# Fitting a nanobody to a winged helix-turn-helix regulator

How do you grip a surface that is both greasy and charged? This site, on a winged helix-turn-helix transcriptional regulator from candidate phyla bacteria, mixes methionine, leucine and cysteine with acids and lysines. A binder must cover the nonpolar patches without stranding the charges.

Target: MLLEKQIEKLQKKVRSEESGYPLMFSALGDNGRFAIFKLLTEHKDLCVTDISRILNVSVPAASHQLKVLETAGLVLRERMGQMICYCIKKDDPTVRVLLKMFK

Starting nanobody: QVQLQESGGGLVQAGGSLRLSCAASGSIEDVRGMTWYRQAPGKQREWVATMLSSGRKHYASSVEGRFTLSRDNAKNTVYLQMNSLKPEDTAVYYCNLSRGGESYWGQGTQVTVSS

Predicted complex (target, then binder):
């Protein structure tokens, strides 16, 4: 049984904690976005047009799904000349932990 | 940490050829692509050509058919073969490398095409 002071300390801890996991799991909880994320873990130079062709969706649809993954902190957008490409944000400590779950 | 070394610039007469080199060193295992840009005096930097890590090549319309990308994976070097050079190609040419969301630039090499 916790003491009142221990409860108060835990209340402050819960209120002050922020985690990237809820947003990341929400973004990956879609079949299409999960497939995109997995492709990016397996291939290092995929651009929006490649993903559009692989998944047989429009370029705007692929771009939208990639923006959701980017907003969730899972991937980074890279401009290479006239191409827009994405990569895994693998320097992020939370993403690195998440990636271990797919081994 | 990535370091880029550009070379091969110089002075050439119109119609001539030059081959630029961009050698990459350091932590290059996750390189996504290497891109050439150029900047003429008083103008904005413009895209010239991109070599993706898969070997796919893309060119600006102003240079397509005249410039050719190639690479030597053993030397971690991308080449830009520039043929049929025009005075309008006069610029400082910069190599750019993308790795893991980071962008690295060389110091540039001057290409001057005299008429």
């Amino acid at each position: 049984m916790l003491l009142e002071k221990q409860i108060e300390k835990l209340q402050k801890k819960v209120r002050s904690e922020e985690s990237g996991y809820p947003l990341m799991f929400s973004a990956l909880g879609d079949n299409g976005r999960f497939a995109i994320f997995k492709l990016l873990t397996e291939h290092k130079d995929l651009c929006v047009t490649d993903i559009s062709r692989i998944l047989n969706v429009s370029v705007p649809a692929a771009s939208h799904q990639l923006k959701v993954l980017e907003t969730a902190g899972l991937v980074l957008r890279e401009r290479m000349g006239q191409m827009i490409c994405y990569c895994i944000k693998k320097d992020d400590p939370t993403v690195r932990v998440l990636l271990k779950m797919f081994k | 940490q990535v370091q880029l070394q550009e070379s091969g610039g110089g002075l050439v007469q119109a119609g001539g050829s030059l081959r630029l080199s961009c050698a990459a060193s350091g932590s290059i295992e996750d390189v996504r692509g290497m891109t050439w840009y150029r900047q003429a005096p008083g103008k904005q930097r413009e895209w010239v050509a991109t070599m993706l890590s898969s070997g796919r090549k893309h060119y600006a319309s102003s240079v397509e058919g005249r410039f050719t990308l190639s690479r030597d994976n053993a030397k971690n070097t991308v080449y830009l073969q520039m043929n049929s050079l025009k005075p309008e190609d006069t610029a400082v040419y910069y190599c750019n490398l993308s790795r893991g969301g980071e962008s690295y630039w060389g110091q540039g090499t001057q290409v001057t095409v005299s008429s």

Numbering is sequential along each chain, with no antibody scheme. All structures and outcomes here are computed, and none comes from an assay. Each mutant is built on and compared with the reference, the best design so far. Substitutions are always in the nanobody.

## V31D, R32K and T50V

Q: Binder Val31 grazes target Lys44, Arg32 lies against Lys44 and Cys87 and salt-bridges Glu78, and Thr50 touches Met83. How do V31D, R32K and T50V affect binding?

A: Predicted binding suffers. No reliable pose emerges, and the blame cannot be divided among the three.

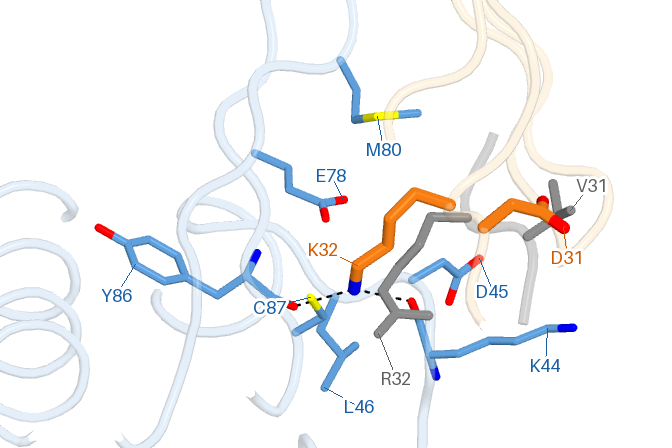
R32K and V31D near target Lys44, Glu78 and Cys87, with old side chains gray, new ones orange and target residues blue. These views use one predicted model apiece and draw its polar contacts as dashes; the text follows the consensus of the predictions, so the two can differ.

## S54N

Q: In CDR2, Ser54 hydrogen-bonds to target Asp45 through backbone and side chain. What does S54N mean for engagement?

A: Weaker engagement is predicted, with the docking uncertain. Asparagine may lack the hydroxyl geometry that suits this carboxylate.

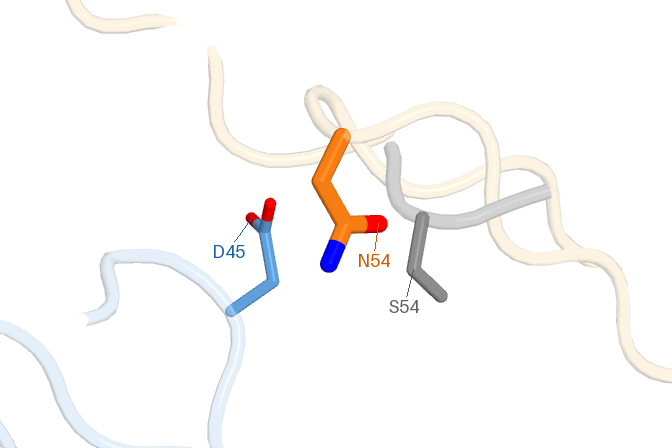
S54N beside target Asp45.

## G101Y

Q: CDR3's Gly101 skims target Leu76, Glu78 and Cys87. Is G101Y bad news?

A: Yes, predicted binding falls sharply. The complex is no longer modelled convincingly, perhaps because the loop needs glycine's smallness or flexibility.

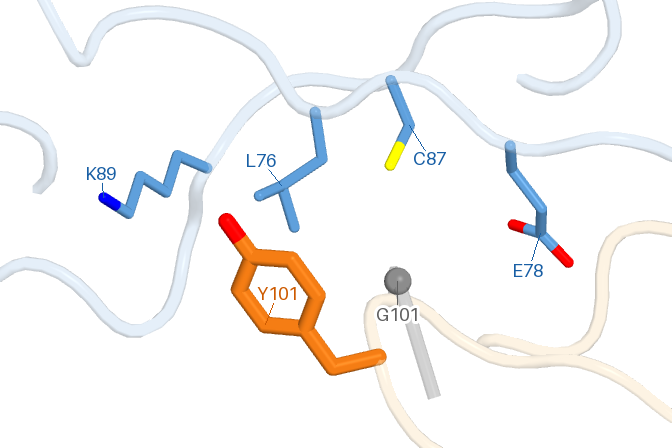
G101Y with target Leu76, Glu78, Cys87 and Lys89.

## D30Y and G100P

Q: Asp30 salt-bridges target Lys90, while Gly100 brushes Leu76 and Cys87. What effect do D30Y and G100P have?

A: Modelled binding suffers badly, leaving no trustworthy pose. Removing the charge or stiffening CDR3 could be responsible.

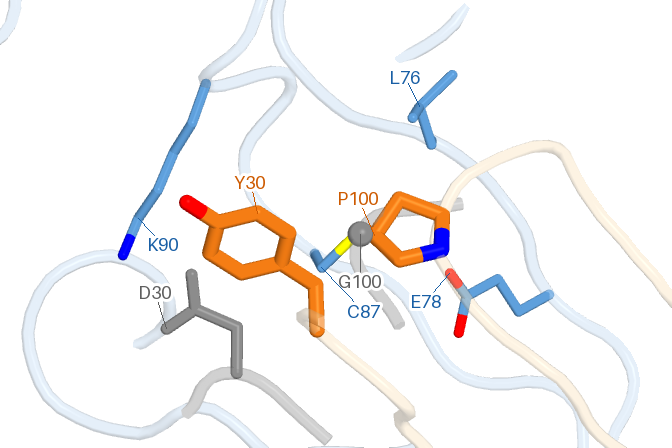
G100P and D30Y with target Leu76, Cys87 and Lys90.

## R99K

Q: Arg99 only just reaches target Glu78. What follows from R99K?

A: Predicted engagement is about the same, and the reference stays. Lysine keeps the charge and the glancing contact.

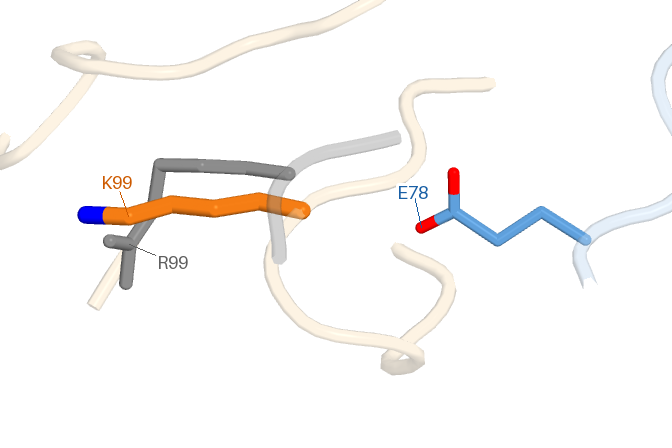
R99K near target Glu78.

## G33A and G100R

Q: Gly33 grazes target Met80, and Gly100 grazes Leu76 and Cys87. Do G33A and G100R hurt?

A: Yes, computed binding suffers. Both add bulk, but with the pose unresolved, the cause is unclear.

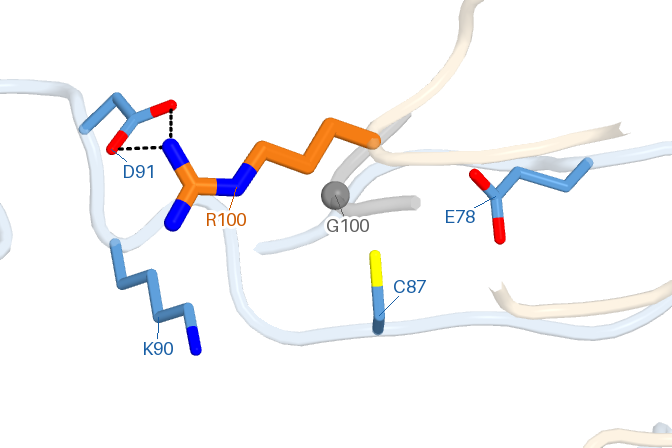
G100R with target Glu78, Cys87, Lys90 and Asp91.

## G100Q

Q: Gly100 makes only faint contact with target Leu76 and Cys87. How does G100Q affect binding?

A: Predicted binding improves, making this the new reference. Gln100 rests on Leu76 and Asp91, hydrogen-bonds to the backbone of Ile88, Lys90 and Asp91, and bonds to Glu78 through its own backbone. Its neutral amide, both donor and acceptor, probably suits that exposed main chain. Binder Arg56 and Arg99 also gain salt bridges, to target Asp45 and Asp91 respectively.

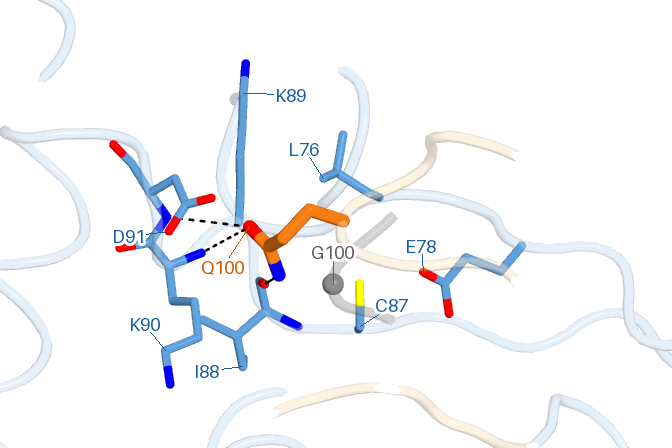
G100Q among target Leu76, Glu78, Ile88, Lys90 and Asp91.

## S98R

Q: Ser98 sits against target Glu78. What does S98R do to engagement?

A: It is predicted to weaken. Arginine touches Glu78 and Met80, but binder Arg99 loses its salt bridge and Gln100 its hydrogen bonds to Glu78 and Lys90. The longer side chain seems to displace CDR3.

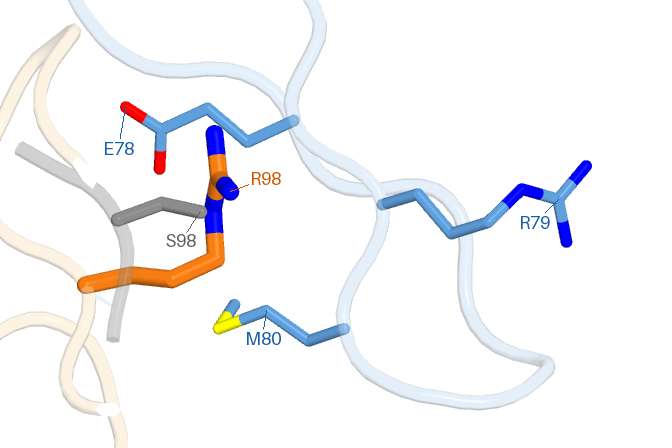
S98R beside target Glu78, Arg79 and Met80.

## G33A, H58F and Q100R

Q: Gly33 skims target Met80, His58 contacts Met83, and Gln100 bonds to the backbone around Lys90. Are G33A, H58F and Q100R bad news?

A: Yes, predicted binding drops steeply, with no dependable pose. Losing the glutamine amide is one plausible cause among several.

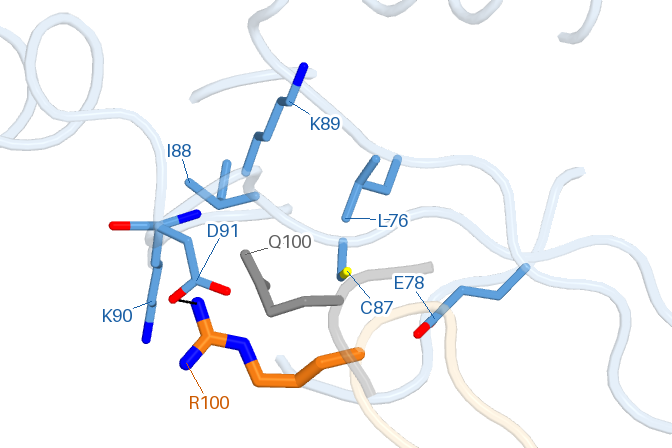
Q100R with target Leu76, Ile88, Lys90 and Asp91.

## H58K, R99Y and G101E

Q: His58 touches target Met83, Arg99 pairs with Asp91, and Gly101's backbone now bonds to Glu78. What effect do H58K, R99Y and G101E have?

A: Computed binding is far poorer and the docking unsettled. Removing a positive charge from CDR3 and adding a negative one may be costly near these acids.

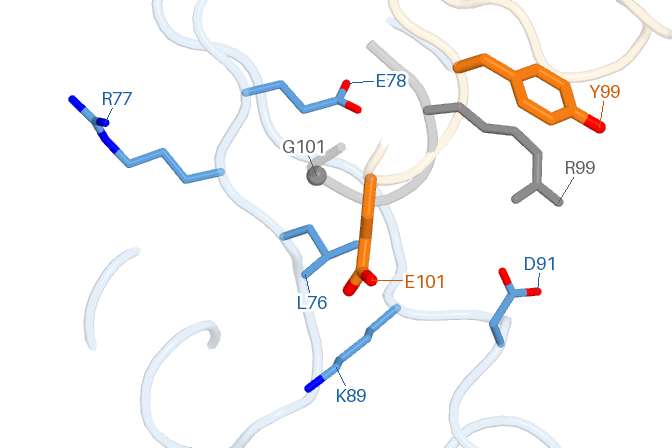
G101E and R99Y with target Leu76, Glu78 and Asp91.

## R32L, S98D and G101Y

Q: Arg32 now bonds to the backbone of target Lys44, Leu46 and Tyr86, and pairs with Glu78, which Ser98 and Gly101 also contact. What follows from R32L, S98D and G101Y?

A: Much weaker engagement is expected, and no credible pose appears. G101Y is damaging alone in the starting design, so this says little about the other two.

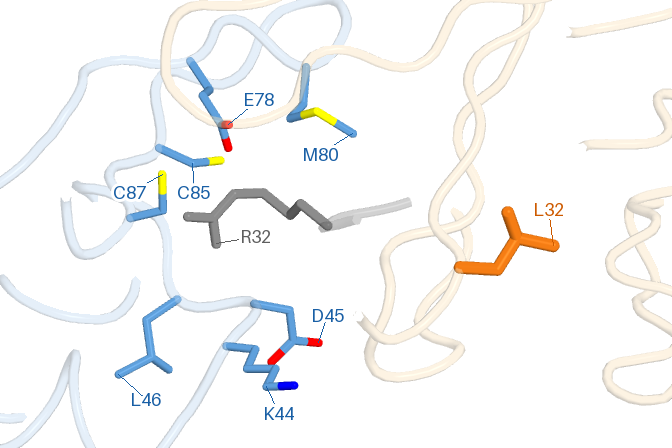
R32L overlaid on the reference pose, near target Asp45, Glu78 and Met80.

## R32W

Q: Besides its polar bonds, Arg32 lies along target Asp45, Met80 and Cys85. Does R32W hurt?

A: Yes, modelled binding suffers. Tryptophan contacts Lys44, Glu78, Met80 and Cys87 without replacing those bonds, and binder Ser98 and Gln100 lose hold of Glu78. The rigid ring may crowd CDR3.

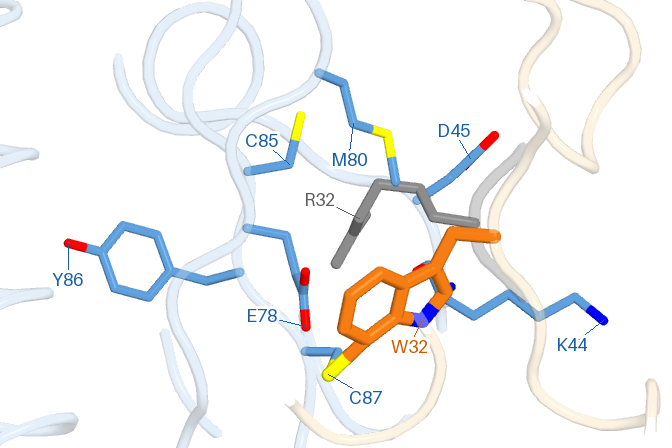
R32W among target Lys44, Glu78, Met80 and Cys87.

## R32I, G33L and R56Y

Q: Arg32 pairs with target Glu78, Gly33 brushes Met80, and Arg56 pairs with Asp45 and Asp50. How do R32I, G33L and R56Y affect binding?

A: Predicted binding suffers heavily, without a reliable pose. Stripping both arginines from an acidic surface could explain it, as could bulk at 33.

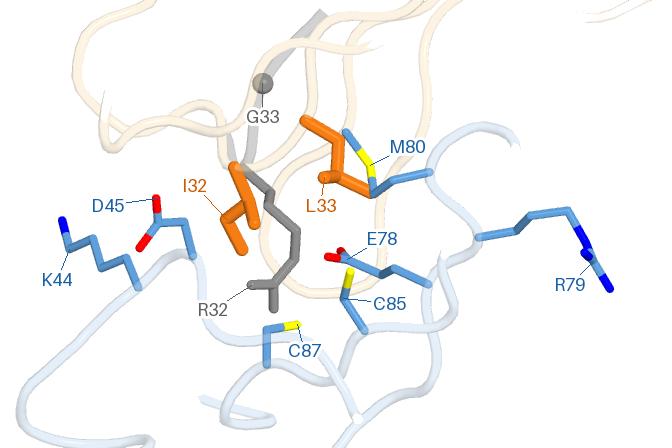
R32I and G33L overlaid on the reference pose, near target Glu78, Met80 and Cys85.

## H58L and Q100R

Q: His58 rests on target Met83, and Gln100 bonds to the backbone of Ile88, Lys90 and Asp91. What do H58L and Q100R mean for engagement?

A: Weaker engagement is predicted. Leu58 keeps the Met83 contact. Arg100 salt-bridges Asp91 but gives up those target backbone bonds, and binder Arg56 loses Asp45. The new ion pair apparently cannot compensate, though neither substitution is isolated.

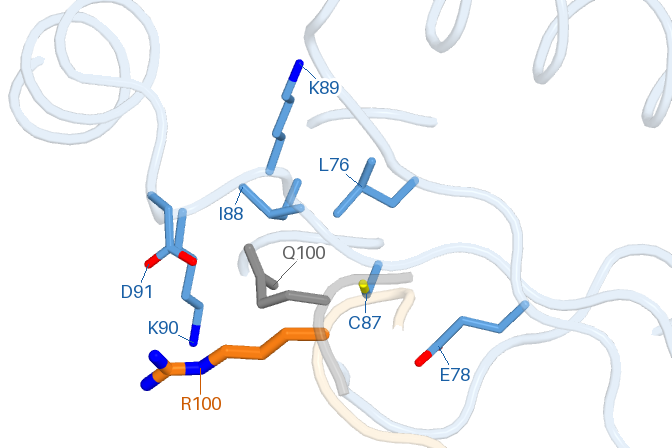
Q100R near target Glu78, Ile88, Lys90 and Asp91.

## R32M and H58F

Q: Arg32 bonds to the target backbone and Glu78, while His58 touches Met83. Are R32M and H58F bad news?

A: No, predicted binding rises, and both join the reference. Met32 nestles against Asp45, Glu78, Met80, Cys85, Tyr86 and Cys87, while Phe58 stays on Met83. A slim, flexible chain may fill this hollow better than tryptophan, and an aromatic ring generally suits methionine. Either substitution could supply the gain.

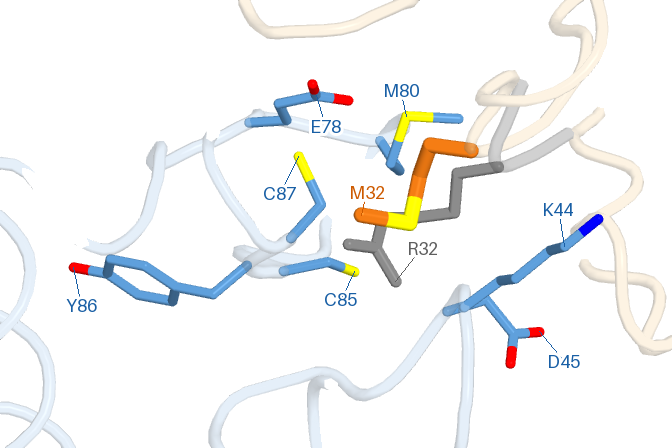
R32M among target Asp45, Glu78, Met80, Cys85, Tyr86 and Cys87.

## I28T, M34F and S54T

Q: Ile28 has no lasting target contact, Met34 grazes target Met80, and Ser54 hydrogen-bonds to Asp45. What effect do I28T, M34F and S54T have?

A: Computed binding improves, and all three carry forward. Thr54 loses the backbone bond but still hydrogen-bonds to Asp45 and now packs against it. Unlike asparagine, it keeps a hydroxyl, which may matter. Thr28 and Phe34 add no direct contacts, though binder Ser98 gains Met80 and Arg99's backbone gains Glu78. The credit cannot be assigned.

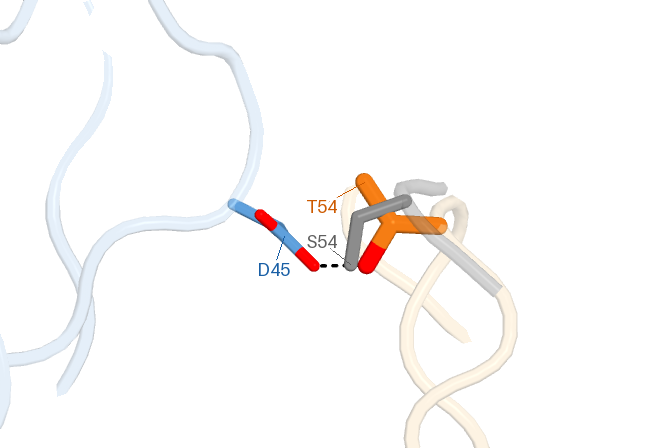
S54T beside target Asp45.

## S98E

Q: Ser98 now hydrogen-bonds to target Glu78 and touches Met80. What follows from S98E?

A: Predicted engagement weakens. Glutamate contacts Glu78 and bonds to Arg79's backbone, but binder Met32 and Arg99 lose Glu78. Since both charges fare poorly here, the spot probably prefers something small and neutral.

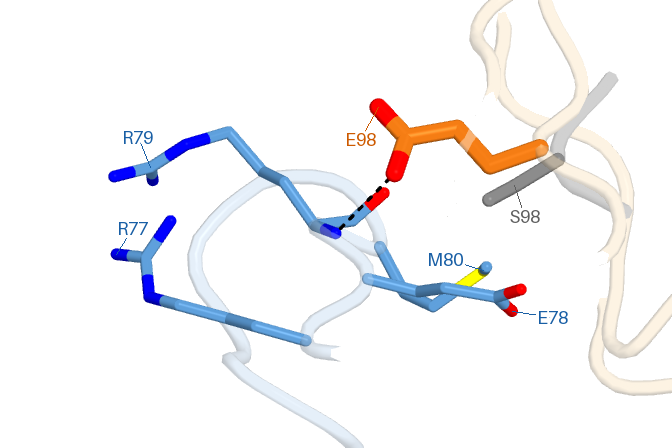
S98E with target Glu78, Arg79 and Met80.

## R56F

Q: Arg56 salt-bridges target Asp45 and Asp50 and bonds to Asp45's backbone. Does R56F hurt?

A: Yes, predicted binding plunges and the pose becomes uncertain. Phenylalanine offers these acids neither charge nor hydrogen bonds, which likely explains the loss.

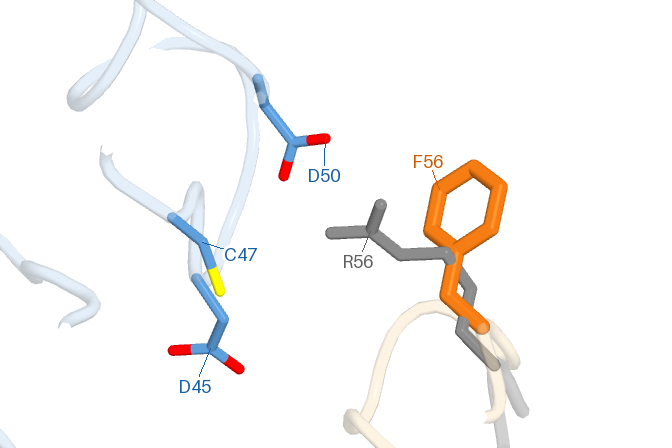
R56F near target Asp45, Cys47 and Asp50.

## What this target wants

The best design carries I28T, R32M, M34F, S54T, H58F and G100Q. Its interface is confidently modelled, and its predicted binding is far better than the starting nanobody's.

Final nanobody: QVQLQESGGGLVQAGGSLRLSCAASGSTEDVMGFTWYRQAPGKQREWVATMLSTGRKFYASSVEGRFTLSRDNAKNTVYLQMNSLKPEDTAVYYCNLSRQGESYWGQGTQVTVSS

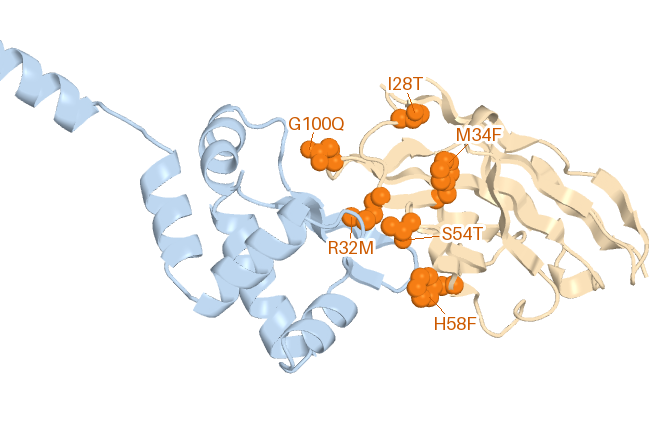
The final complex, with the target pale blue, the binder pale orange and substituted side chains as orange spheres.

The predictions favor a nonpolar center with precise polar contacts around it. Binder Met32, Thr50 and Leu52 cover target Met80, Leu52 and Phe58 cover Met83, and framework Trp47 rests on Gly81 and Gln82. Position 32 appears to suit a long, flexible side chain, although methionine is tested only alongside Phe58.

At the edges, they favor arginine at 56 for target Asp45 and Asp50, a small hydroxyl at 54 for Asp45, and keeping Asp30 opposite Lys90. In CDR3, they favor serine at 98 and glycine at 101 beside target Glu78, with glutamine at 100 reaching the backbone of Ile88 and Lys90. Position 99 accepts lysine in the starting design.

They argue against aromatics at 56 and 101, tryptophan at 32, asparagine at 54 and charge at 98. Arginine at 100 and anything larger than glycine at 33 also look unpromising, though these appear only in combination with other substitutions.